# An antibody Fv against a heavy-metal-associated domain

The binder covered a largely helical surface of a heavy-metal-associated domain-containing protein from a Candidatus Woesearchaeota archaeon. Acidic side chains lay there beside a hydrophobic patch, with loops at the edge.

Target sequence: MKTTITVKGTHCQSCAVLIKDICSEIPGVVRCDVDVKTGKTVIEHTGKLDLAKIKKEIESVGKYTVVV

Starting Fv: VH: EVQLVESGAEVKKPGASVKVSCKASGYTSTRNYIHWVRQAPGQRLEWMGWIRIDTGFTKYSQKFQDRVTITRDTSASTAYMELSSLRSEDTAIYYCARRDYVYDSSTGNAKYSVAGYWGQGTLVTVSS VL: QSALTQPASVSGSPGQSITISCTGTSSDVGDLLGLSWFQQHPGKAPKLMLYDVSNRASGVSSRFSGSKSGNTASLTISGLQAEDEADYYCSSYLSGGKHVFGGGTKLTVL

Folding the sequences together gives this model.
């Protein structure tokens, strides 16, 4: 299954690495692809994805806003 | 300064288990990980898995996932790696390494995570 | 096999520049995210030299530099010195939150 979110505040590849690393710690996430320019983040997962936890974890590590 | 001190060398028989400890001291970030990496004599480094210290969440290499368990005791600042059903090919030096994020308080952004701190290695010998 | 391929050995003379390659062999290593380089002298733990492709770790000489093109990362050592003789490993983020090391490269200084 794939879920798309937007992460506002991305501006470099280091942002993408950080977001991918955080997503990998969420149960069921298989892959996380981040478009740095648009903030479009495509999450491939099994089962139900805890979007509230993803939003909380990403927003806790920088000046990011996650739009679900 | 961060230091990682591992437990002493061990000699085990095939079929036994070994539990190696890795005690951290010094400054730490709010988000850090202990990796376990092994190296058989004359061989390459092999990543075994990691634990996120604040949550206890783990990831394991597919090769080791059925035999390895990584844990931590936050009150003792110590991570553990337990490898079960030992075989002679498990004879190796087992390293712990710390990876953490460093936050720039002026910008609020995290810097890239690095595995810059390594334990001294623990030799585990498996022989009959 | 490892998802990261390195040459088994490279050699150079003092004062020369040498380059060690690290090539991603599967989609699981993607764009070589978090690509790091480690130096290991015999009997010692690995030492972080470079992280995120090109950033030098604290205290690492500017003789060490890193780059990436496509799915191949490179470690370049200029002004080669005898103490640079060691094993060199690349490491990358692997999909699913895991990590992988390359097979290692033995650098000999002749």
């Amino acid at each position: 299954m794939k879920t798309t979110i937007t992460v506002k505040g991305t501006h470099c590849q280091s942002c993408a690495v950080l977001i991918k690393d955080i997503c990998s710690e969420i149960p069921g996430v298989v892959r996380c692809d981040v478009d740095v320019k648009t903030g479009k983040t495509v999450i491939e997962h099994t089962g139900k994805l805890d979007l509230a936890k993803i939003k909380k974890e990403i927003e806790s590590v920088g000046k990011y806003t996650v739009v679900v | 300064e961060v230091q990682l001190v591992e437990s002493g060398a061990e000699v085990k028989k095939p079929g036994a288990s070994v539990k190696v400890s890795c005690k951290a001291s010094g400054y730490t970030s709010t988000r850090n990980y202990i990796h376990w990496v092994r190296q058989a004599p004359g061989q390459r480094l092999e990543w075994m898995g990691w634990i996120r210290i604040d949550t206890g969440f783990t990831k394991y290499s597919q090769k080791f996932q059925d035999r390895v368990t990584i844990t931590r005791d936050t009150s003792a600042s110590t991570a553990y790696m337990e490898l079960s059903s030992l075989r002679s090919e498990d004879t190796a030096i087992y390293y712990c390494a710390r990876r953490d994020y460093v936050y720039d308080s002026s910008t609020g952004n995290a810097k890239y995570s690095v595995a810059g701190y390594w334990g001294q290695g623990t030799l585990v010998t498996v022989s009959s | 096999q490892s998802a990261l391929t390195q040459p088994a050995s490279v050699s150079g003379s003092p004062g020369q520049s040498i380059t060690i390659s690290c090539t991603g062999t599967s989609s699981d290593v993607g764009d070589l995210l978090g690509l790091s380089w480690f130096q290991q002298h015999p009997g010692k733990a690995p030492k972080l030299m470079l992280y995120d492709v090109s950033n030098r770790a604290s205290g690492v000489s500017s003789r060490f530099s890193g780059s990436k093109s496509g799915n191949t990362a490179s470690l370049t050592i200029s002004g080669l010195q005898a103490e640079d003789e060691a094993d060199y490993y690349c490491s990358s983020y692997l999909s699913g939150g895991k990590h992988v090391f390359g097979g290692g490269t033995k650098l000999t200084v002749l």

All structures and all shifts in binding described here came from computation, and no measurement confirmed them. Binder residues are marked HC (heavy chain) or LC (light chain) and numbered sequentially along each chain; unmarked residues belong to the target. Each step altered the working design, meaning the best so far, and was judged against it.

## The heavy chain along the helices

Step 1 combined HC Tyr33Ala and HC Tyr112Thr. The first tyrosine had hydrogen-bonded to Glu25, and the second had rested against Val17. The variant ranked about level and was not kept. HC Ala33 made no lasting contact and HC Thr112 only grazed Ser14 and Val17, but new contacts elsewhere, including a backbone hydrogen bond between HC Ala110 and Val61, may have compensated.

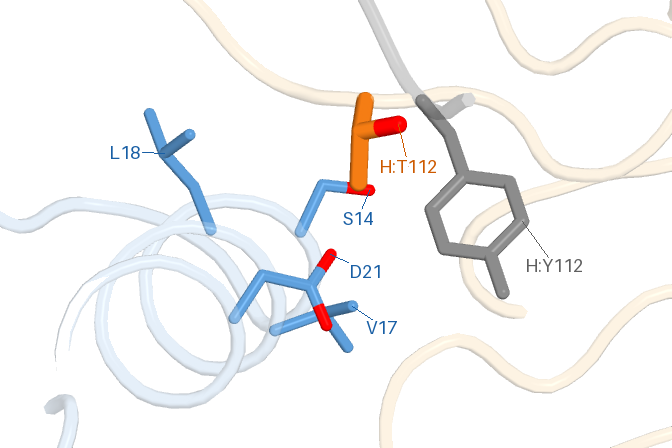
HC Tyr112Thr near Ser14, Val17, Leu18 and Asp21, with the old side chain gray, the new one orange and target residues blue. These views use one predicted model apiece and draw its polar contacts as dashes; the discussion ignores those that don't recur across predictions.

Step 2 tried HC Tyr33Phe, HC Arg52Lys and HC Asn109Gly. Besides the tyrosine's bond to Glu25, this involved the arginine's salt bridges to Glu25 and Glu57 and the asparagine's faint contact with His11 and Lys63. Predicted affinity fell, and the variant could not be placed reliably. Lysine keeps the charge but lacks arginine's broad guanidinium group, so it may have spanned the glutamates less well, though no change was tested alone.

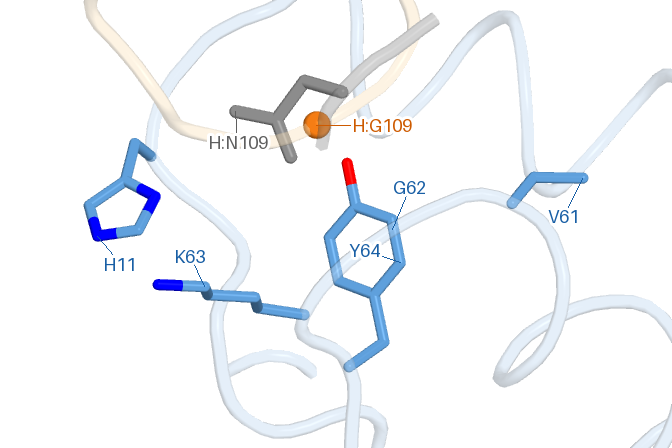
HC Asn109Gly with His11, Val61, Gly62, Lys63 and Tyr64.

Step 3 brought HC Arg31Ile, HC Tyr101Ser and HC Thr107Phe. The arginine had paired with Glu25 and Glu57, the tyrosine had covered Leu18 while bonding to Asp21, and the threonine had brushed Lys63. This design ranked lower, with no dependable pose. Removing both a complementary charge and a ring over the hydrophobic patch was a plausible cause.

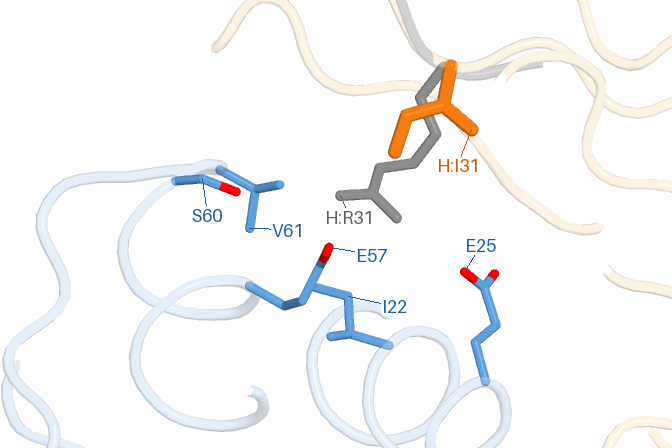
HC Arg31Ile, overlaid on the earlier pose, near Glu25, Glu57, Ser60 and Val61.

## Asp21 and the surrounding surface

Step 4 made a single change, LC Gly97Gln, where the glycine had only skimmed Ser24. Predicted affinity rose, and this became the working design. The glutamine lay against Asp21 and hydrogen-bonded to its backbone, reach that glycine could not offer. The pose also shifted: HC Arg31 gained a bond to Ser60 and HC Ala110 engaged Val61, while HC Arg99 and HC Tyr101 let go of Asp21. The benefit probably reflected this whole rearrangement.

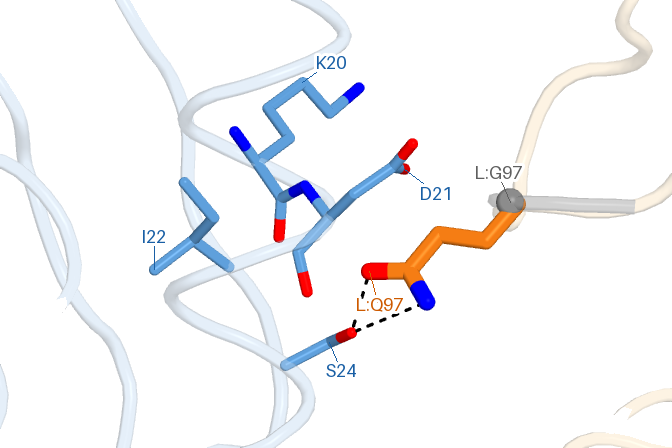
LC Gly97Gln beside Lys20, Asp21, Ile22 and Ser24, with the old binder overlaid on the new pose.

Step 5 joined HC Phe57Tyr, HC Thr107Tyr and HC Asn109Asp. The phenylalanine had leaned on Ser24 and Glu25, and the threonine had lightly met His11 and Lys63. The asparagine had touched Tyr64 and bonded to the backbones of Gly9 and Lys63. The ranking hardly moved, so the working design stood. In a shifted pose, HC Tyr57 bonded to the Ser24 backbone and HC Tyr107 reached His11. HC Asp109, whose side chain lacks the amide's donor group, touched His11 and Tyr64 but lost the backbone bonds. Gains and losses may have cancelled.

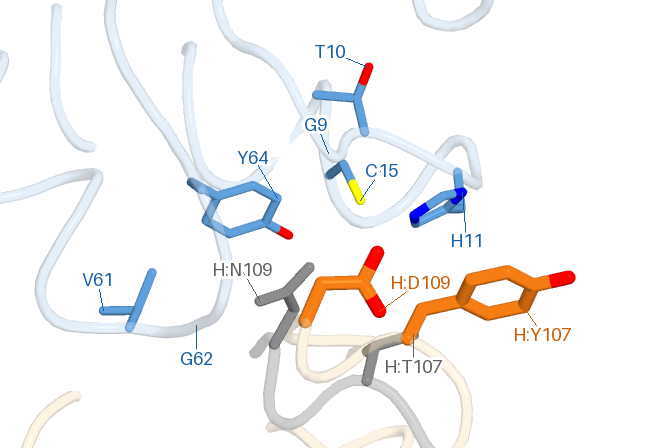
HC Asn109Asp and HC Thr107Tyr near Gly9, His11, Gly62 and Tyr64.

In step 6 came HC Tyr33Val, HC Arg52Thr and LC Gln97Glu. The old residues had held Glu25, the Glu25–Glu57 pair and Asp21, respectively. Predicted affinity fell sharply, and no trustworthy pose emerged. Losing a positive charge while adding a negative one likely suited this acidic face poorly.

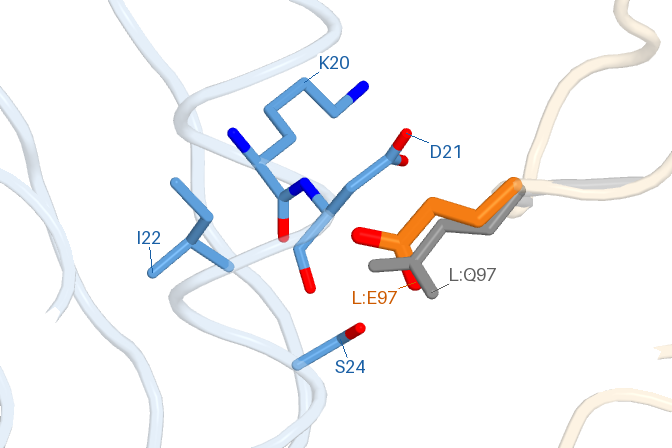
LC Gln97Glu, overlaid on the earlier pose, near Lys20, Asp21, Ile22 and Ser24.

Step 7 paired HC Phe57Val, at the ring touching Ser24 and Glu25, with HC Tyr101Phe, at the ring over Leu18 and Val61. The pair ranked higher and was carried forward. HC Val57 still met Glu25 and HC Phe101 kept its hydrophobic partners, while LC Tyr93, LC Ser95 and the LC Gly96 backbone formed hydrogen bonds to Asp21. The tyrosine hydroxyl, already detached from Asp21, was perhaps expendable, but credit could not be divided between the changes.

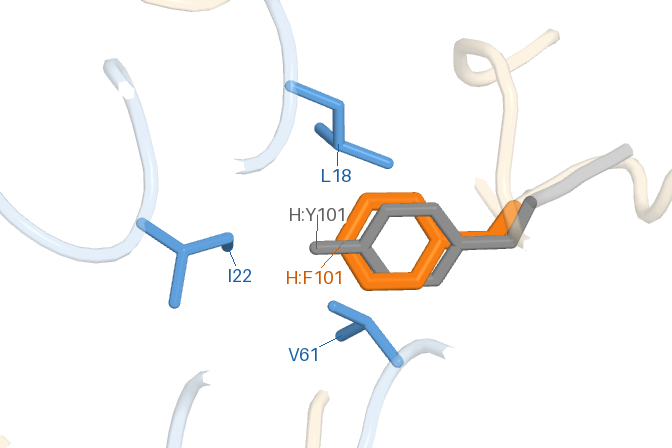
HC Tyr101Phe with Leu18, Ile22 and Val61.

## His11 and the Ser14–Val17 edge

Step 8 tested HC Thr107Trp alone, replacing a threonine that lay against His11. It ranked far lower. The tryptophan both touched and hydrogen-bonded to His11, but the pose moved, and LC Ser95 and LC Gly96 lost Asp21. In this setting, a local gain seemed to come at the expense of the wider interface.

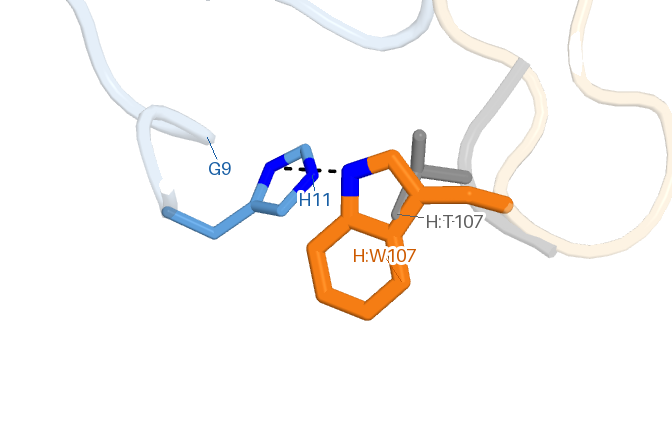
HC Thr107Trp beside Gly9 and His11.

Step 9 combined HC Thr107Trp with HC Val114Ile and LC Leu33Met. The threonine had touched His11, the valine had no regular partner, and the leucine had just reached Ser14. Predicted affinity dropped steeply. LC Met33 settled against Ser14 and Val17, but neither new heavy-chain residue held the target. HC Ala110 also lost its backbone bond to Val61, suggesting a less well seated CDR-H3 loop.

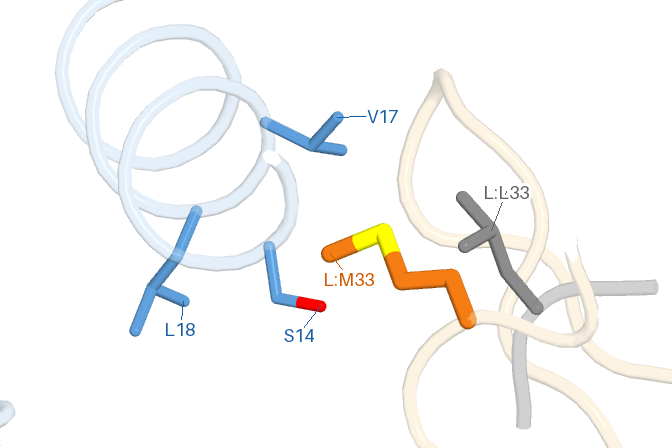
LC Leu33Met near Ser14, Val17 and Leu18.

Step 10 grouped HC Ser106Glu, LC Leu33Met and LC Tyr93Thr. The serine had been clear of the target, the leucine had grazed Ser14, and the tyrosine had bonded to Asp21. This variant ranked higher and became the working design. LC Met33 contacted Val17 and HC Tyr103 met Val61, while HC Glu106 and LC Thr93 had no stable partners. Flexible, nonpolar methionine may have suited Val17, although step 9 showed that it did not guarantee a gain.

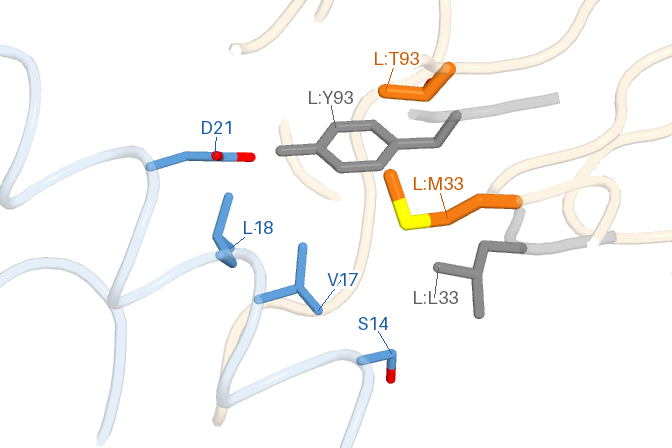
LC Leu33Met and LC Tyr93Thr with Ser14, Val17, Leu18 and Asp21.

Step 11 made HC Asp100Glu, HC Thr107Trp and HC Ala115Leu. Of the old residues, only the threonine had touched the target, faintly, at Lys63. Predicted affinity rose, and all three changes were retained. HC Trp107 lay against His11, HC Lys111 reached Cys15, and LC Gln97 gained a hydrogen bond to Asp21. HC Glu100 and HC Leu115 stayed out of contact. They, or the changes from step 10, may have helped the loop accommodate a tryptophan that had fared badly before.

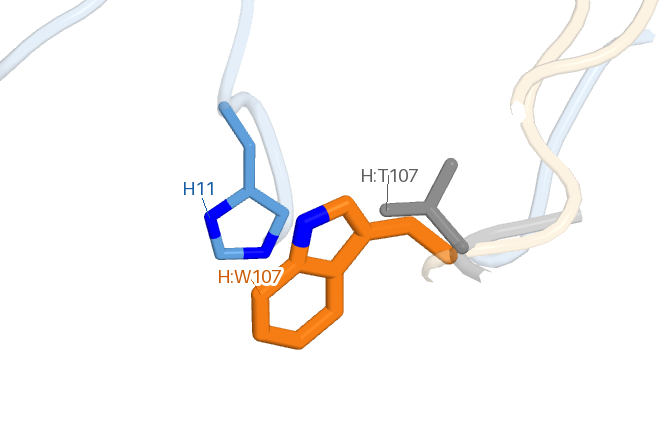
HC Thr107Trp beside His11.

## The CDR3 loops at Leu18, Asp21 and Val61

Step 12 introduced HC Val57Ser, HC Phe101Arg and HC Tyr103Gln, replacing contacts with Glu25, Leu18 and, marginally, Val61. The design ranked much lower, and its placement was uncertain. All three changes made the surface more polar, and a charged arginine was probably a poor cover for Leu18.

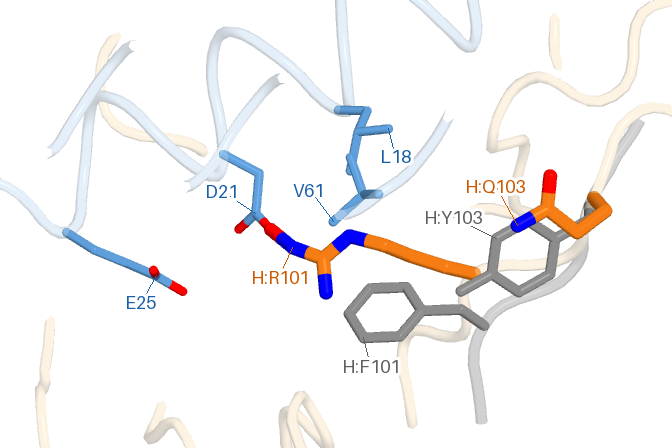
HC Phe101Arg and HC Tyr103Gln near Leu18, Asp21, Glu25 and Val61.

Step 13 was the reversal LC Gln97Gly. By then the glutamine touched Leu18 and Asp21, bonding to the latter through both side chain and backbone. Predicted affinity fell. Glycine kept only a glancing contact with Asp21. Together with step 4, this isolated the glutamine's contribution in two different backgrounds.

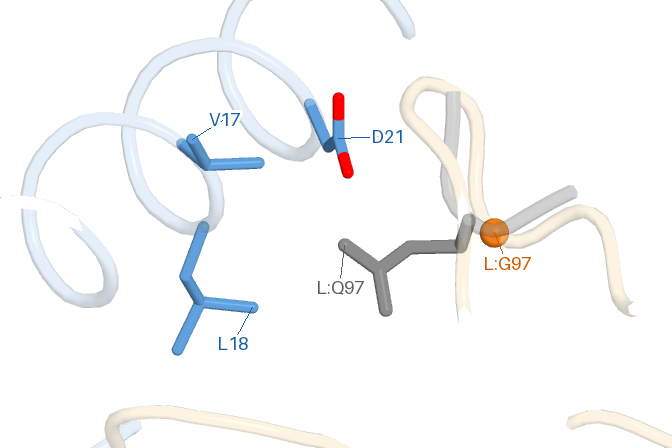
LC Gln97Gly with Val17, Leu18 and Asp21.

Step 14 combined HC Asn109Gln, HC Ala110Thr and LC Gln97Arg. The asparagine had bonded to the Gly9 and Lys63 backbones and touched Gly62 and Tyr64, the alanine had held Val61, and the glutamine had engaged Leu18 and Asp21. The ranking dropped a long way. HC Gln109 kept the backbone bonds, HC Thr110 still met Val61, and LC Arg97 added a salt bridge to Glu25. However, the arginine lacked the Leu18 contact, and LC Ser95 lost Asp21. The larger side chains may have disturbed a close fit.

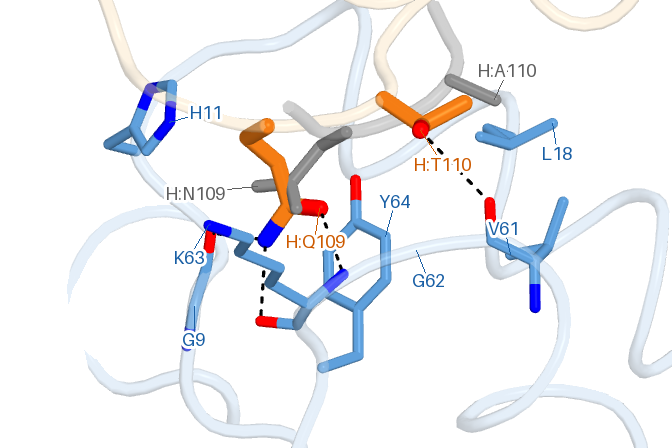
HC Asn109Gln and HC Ala110Thr near Gly9, His11, Val61, Lys63 and Tyr64.

Step 15 changed a residue with no persistent target contact, through LC His99Tyr. Predicted affinity fell heavily. The tyrosine also stayed off the target, while LC Gln97 lost Leu18 and HC Asn109 lost Gly62. The contacts did not explain so large an effect, though altered loop support was possible.

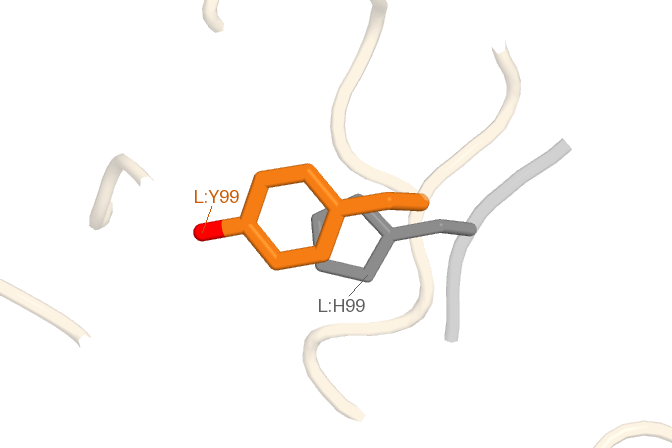
LC His99Tyr, with no target residue close enough to be drawn.

Step 16 tried HC Arg31Asn, HC Ala110Tyr and LC Gln97His. The arginine had bound Glu57 and Ser60, the alanine had sat against Val61, and the glutamine had held Leu18 and Asp21. The variant ranked far lower and yielded no reliable pose. Lost charge pairing, crowding at Val61 or a poorer fit at Asp21 could each have contributed.

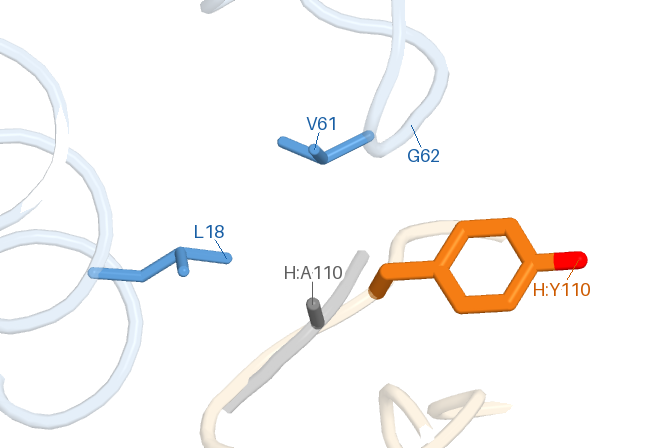
HC Ala110Tyr near Leu18, Val61 and Gly62.

Step 17 made LC Gly96Arg, where the glycine's backbone had bonded to Asp21. Predicted affinity declined steeply. That bond survived, but the arginine formed no salt bridge, and HC Val57 and HC Lys111 lost Glu25 and Cys15. The loop may have needed glycine's small size or backbone freedom.

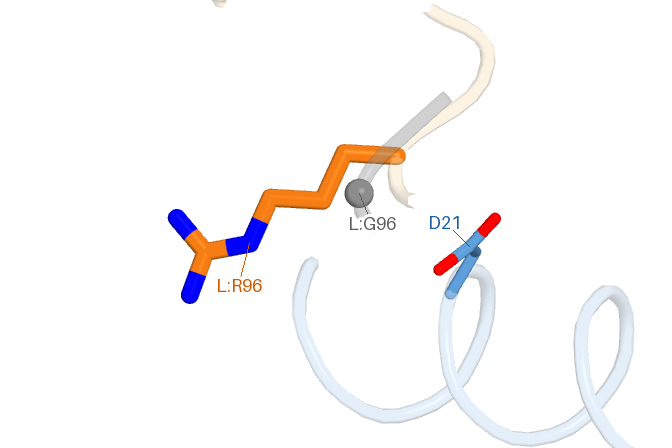
LC Gly96Arg beside Asp21.

## What the target wanted from a binder

The best design was the one from step 11, which ranked far above the start and had a confidently predicted interface. It carried HC Phe57Val, HC Asp100Glu, HC Tyr101Phe, HC Ser106Glu, HC Thr107Trp and HC Ala115Leu, together with LC Leu33Met, LC Tyr93Thr and LC Gly97Gln.

Final Fv: VH: EVQLVESGAEVKKPGASVKVSCKASGYTSTRNYIHWVRQAPGQRLEWMGWIRIDTGVTKYSQKFQDRVTITRDTSASTAYMELSSLRSEDTAIYYCARREFVYDSEWGNAKYSVLGYWGQGTLVTVSS VL: QSALTQPASVSGSPGQSITISCTGTSSDVGDLMGLSWFQQHPGKAPKLMLYDVSNRASGVSSRFSGSKSGNTASLTISGLQAEDEADYYCSSTLSGQKHVFGGGTKLTVL

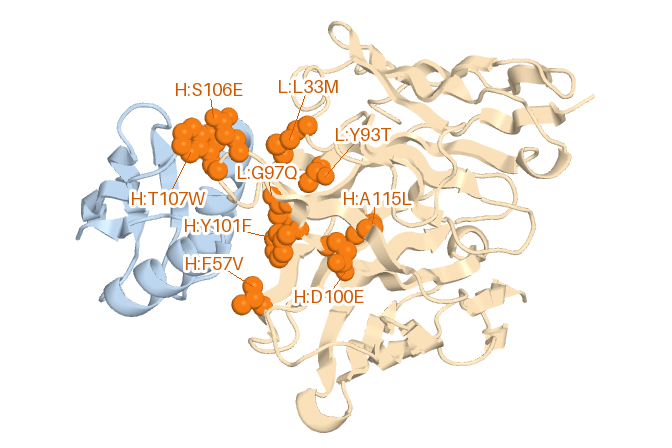
The final complex, with the target pale blue, the binder pale orange and side chains that differ from the start as orange spheres.

The predictions favored arginines at HC 31 and HC 52, facing the acidic Glu25–Glu57 region, although neither was changed alone. At Asp21 they favored neutral hydrogen bonding from LC Ser95, the LC Gly96 backbone and, most clearly, LC Gln97. Nonpolar side chains suited the hydrophobic patch: HC Phe101 at Leu18, LC Met33 at Val17 and small HC Ala110 at Val61. Along the loops, HC Asn109 supplied an amide for the target's backbone, while tryptophan at HC 107 was favored only in the company of other changes.

The predictions argued against reducing the positive charge opposite the glutamates, putting polar residues over Leu18, and adding bulk at LC 96, LC 99 or, less certainly, HC 110. They favored a new contact mainly when the rest of the interface stayed well seated.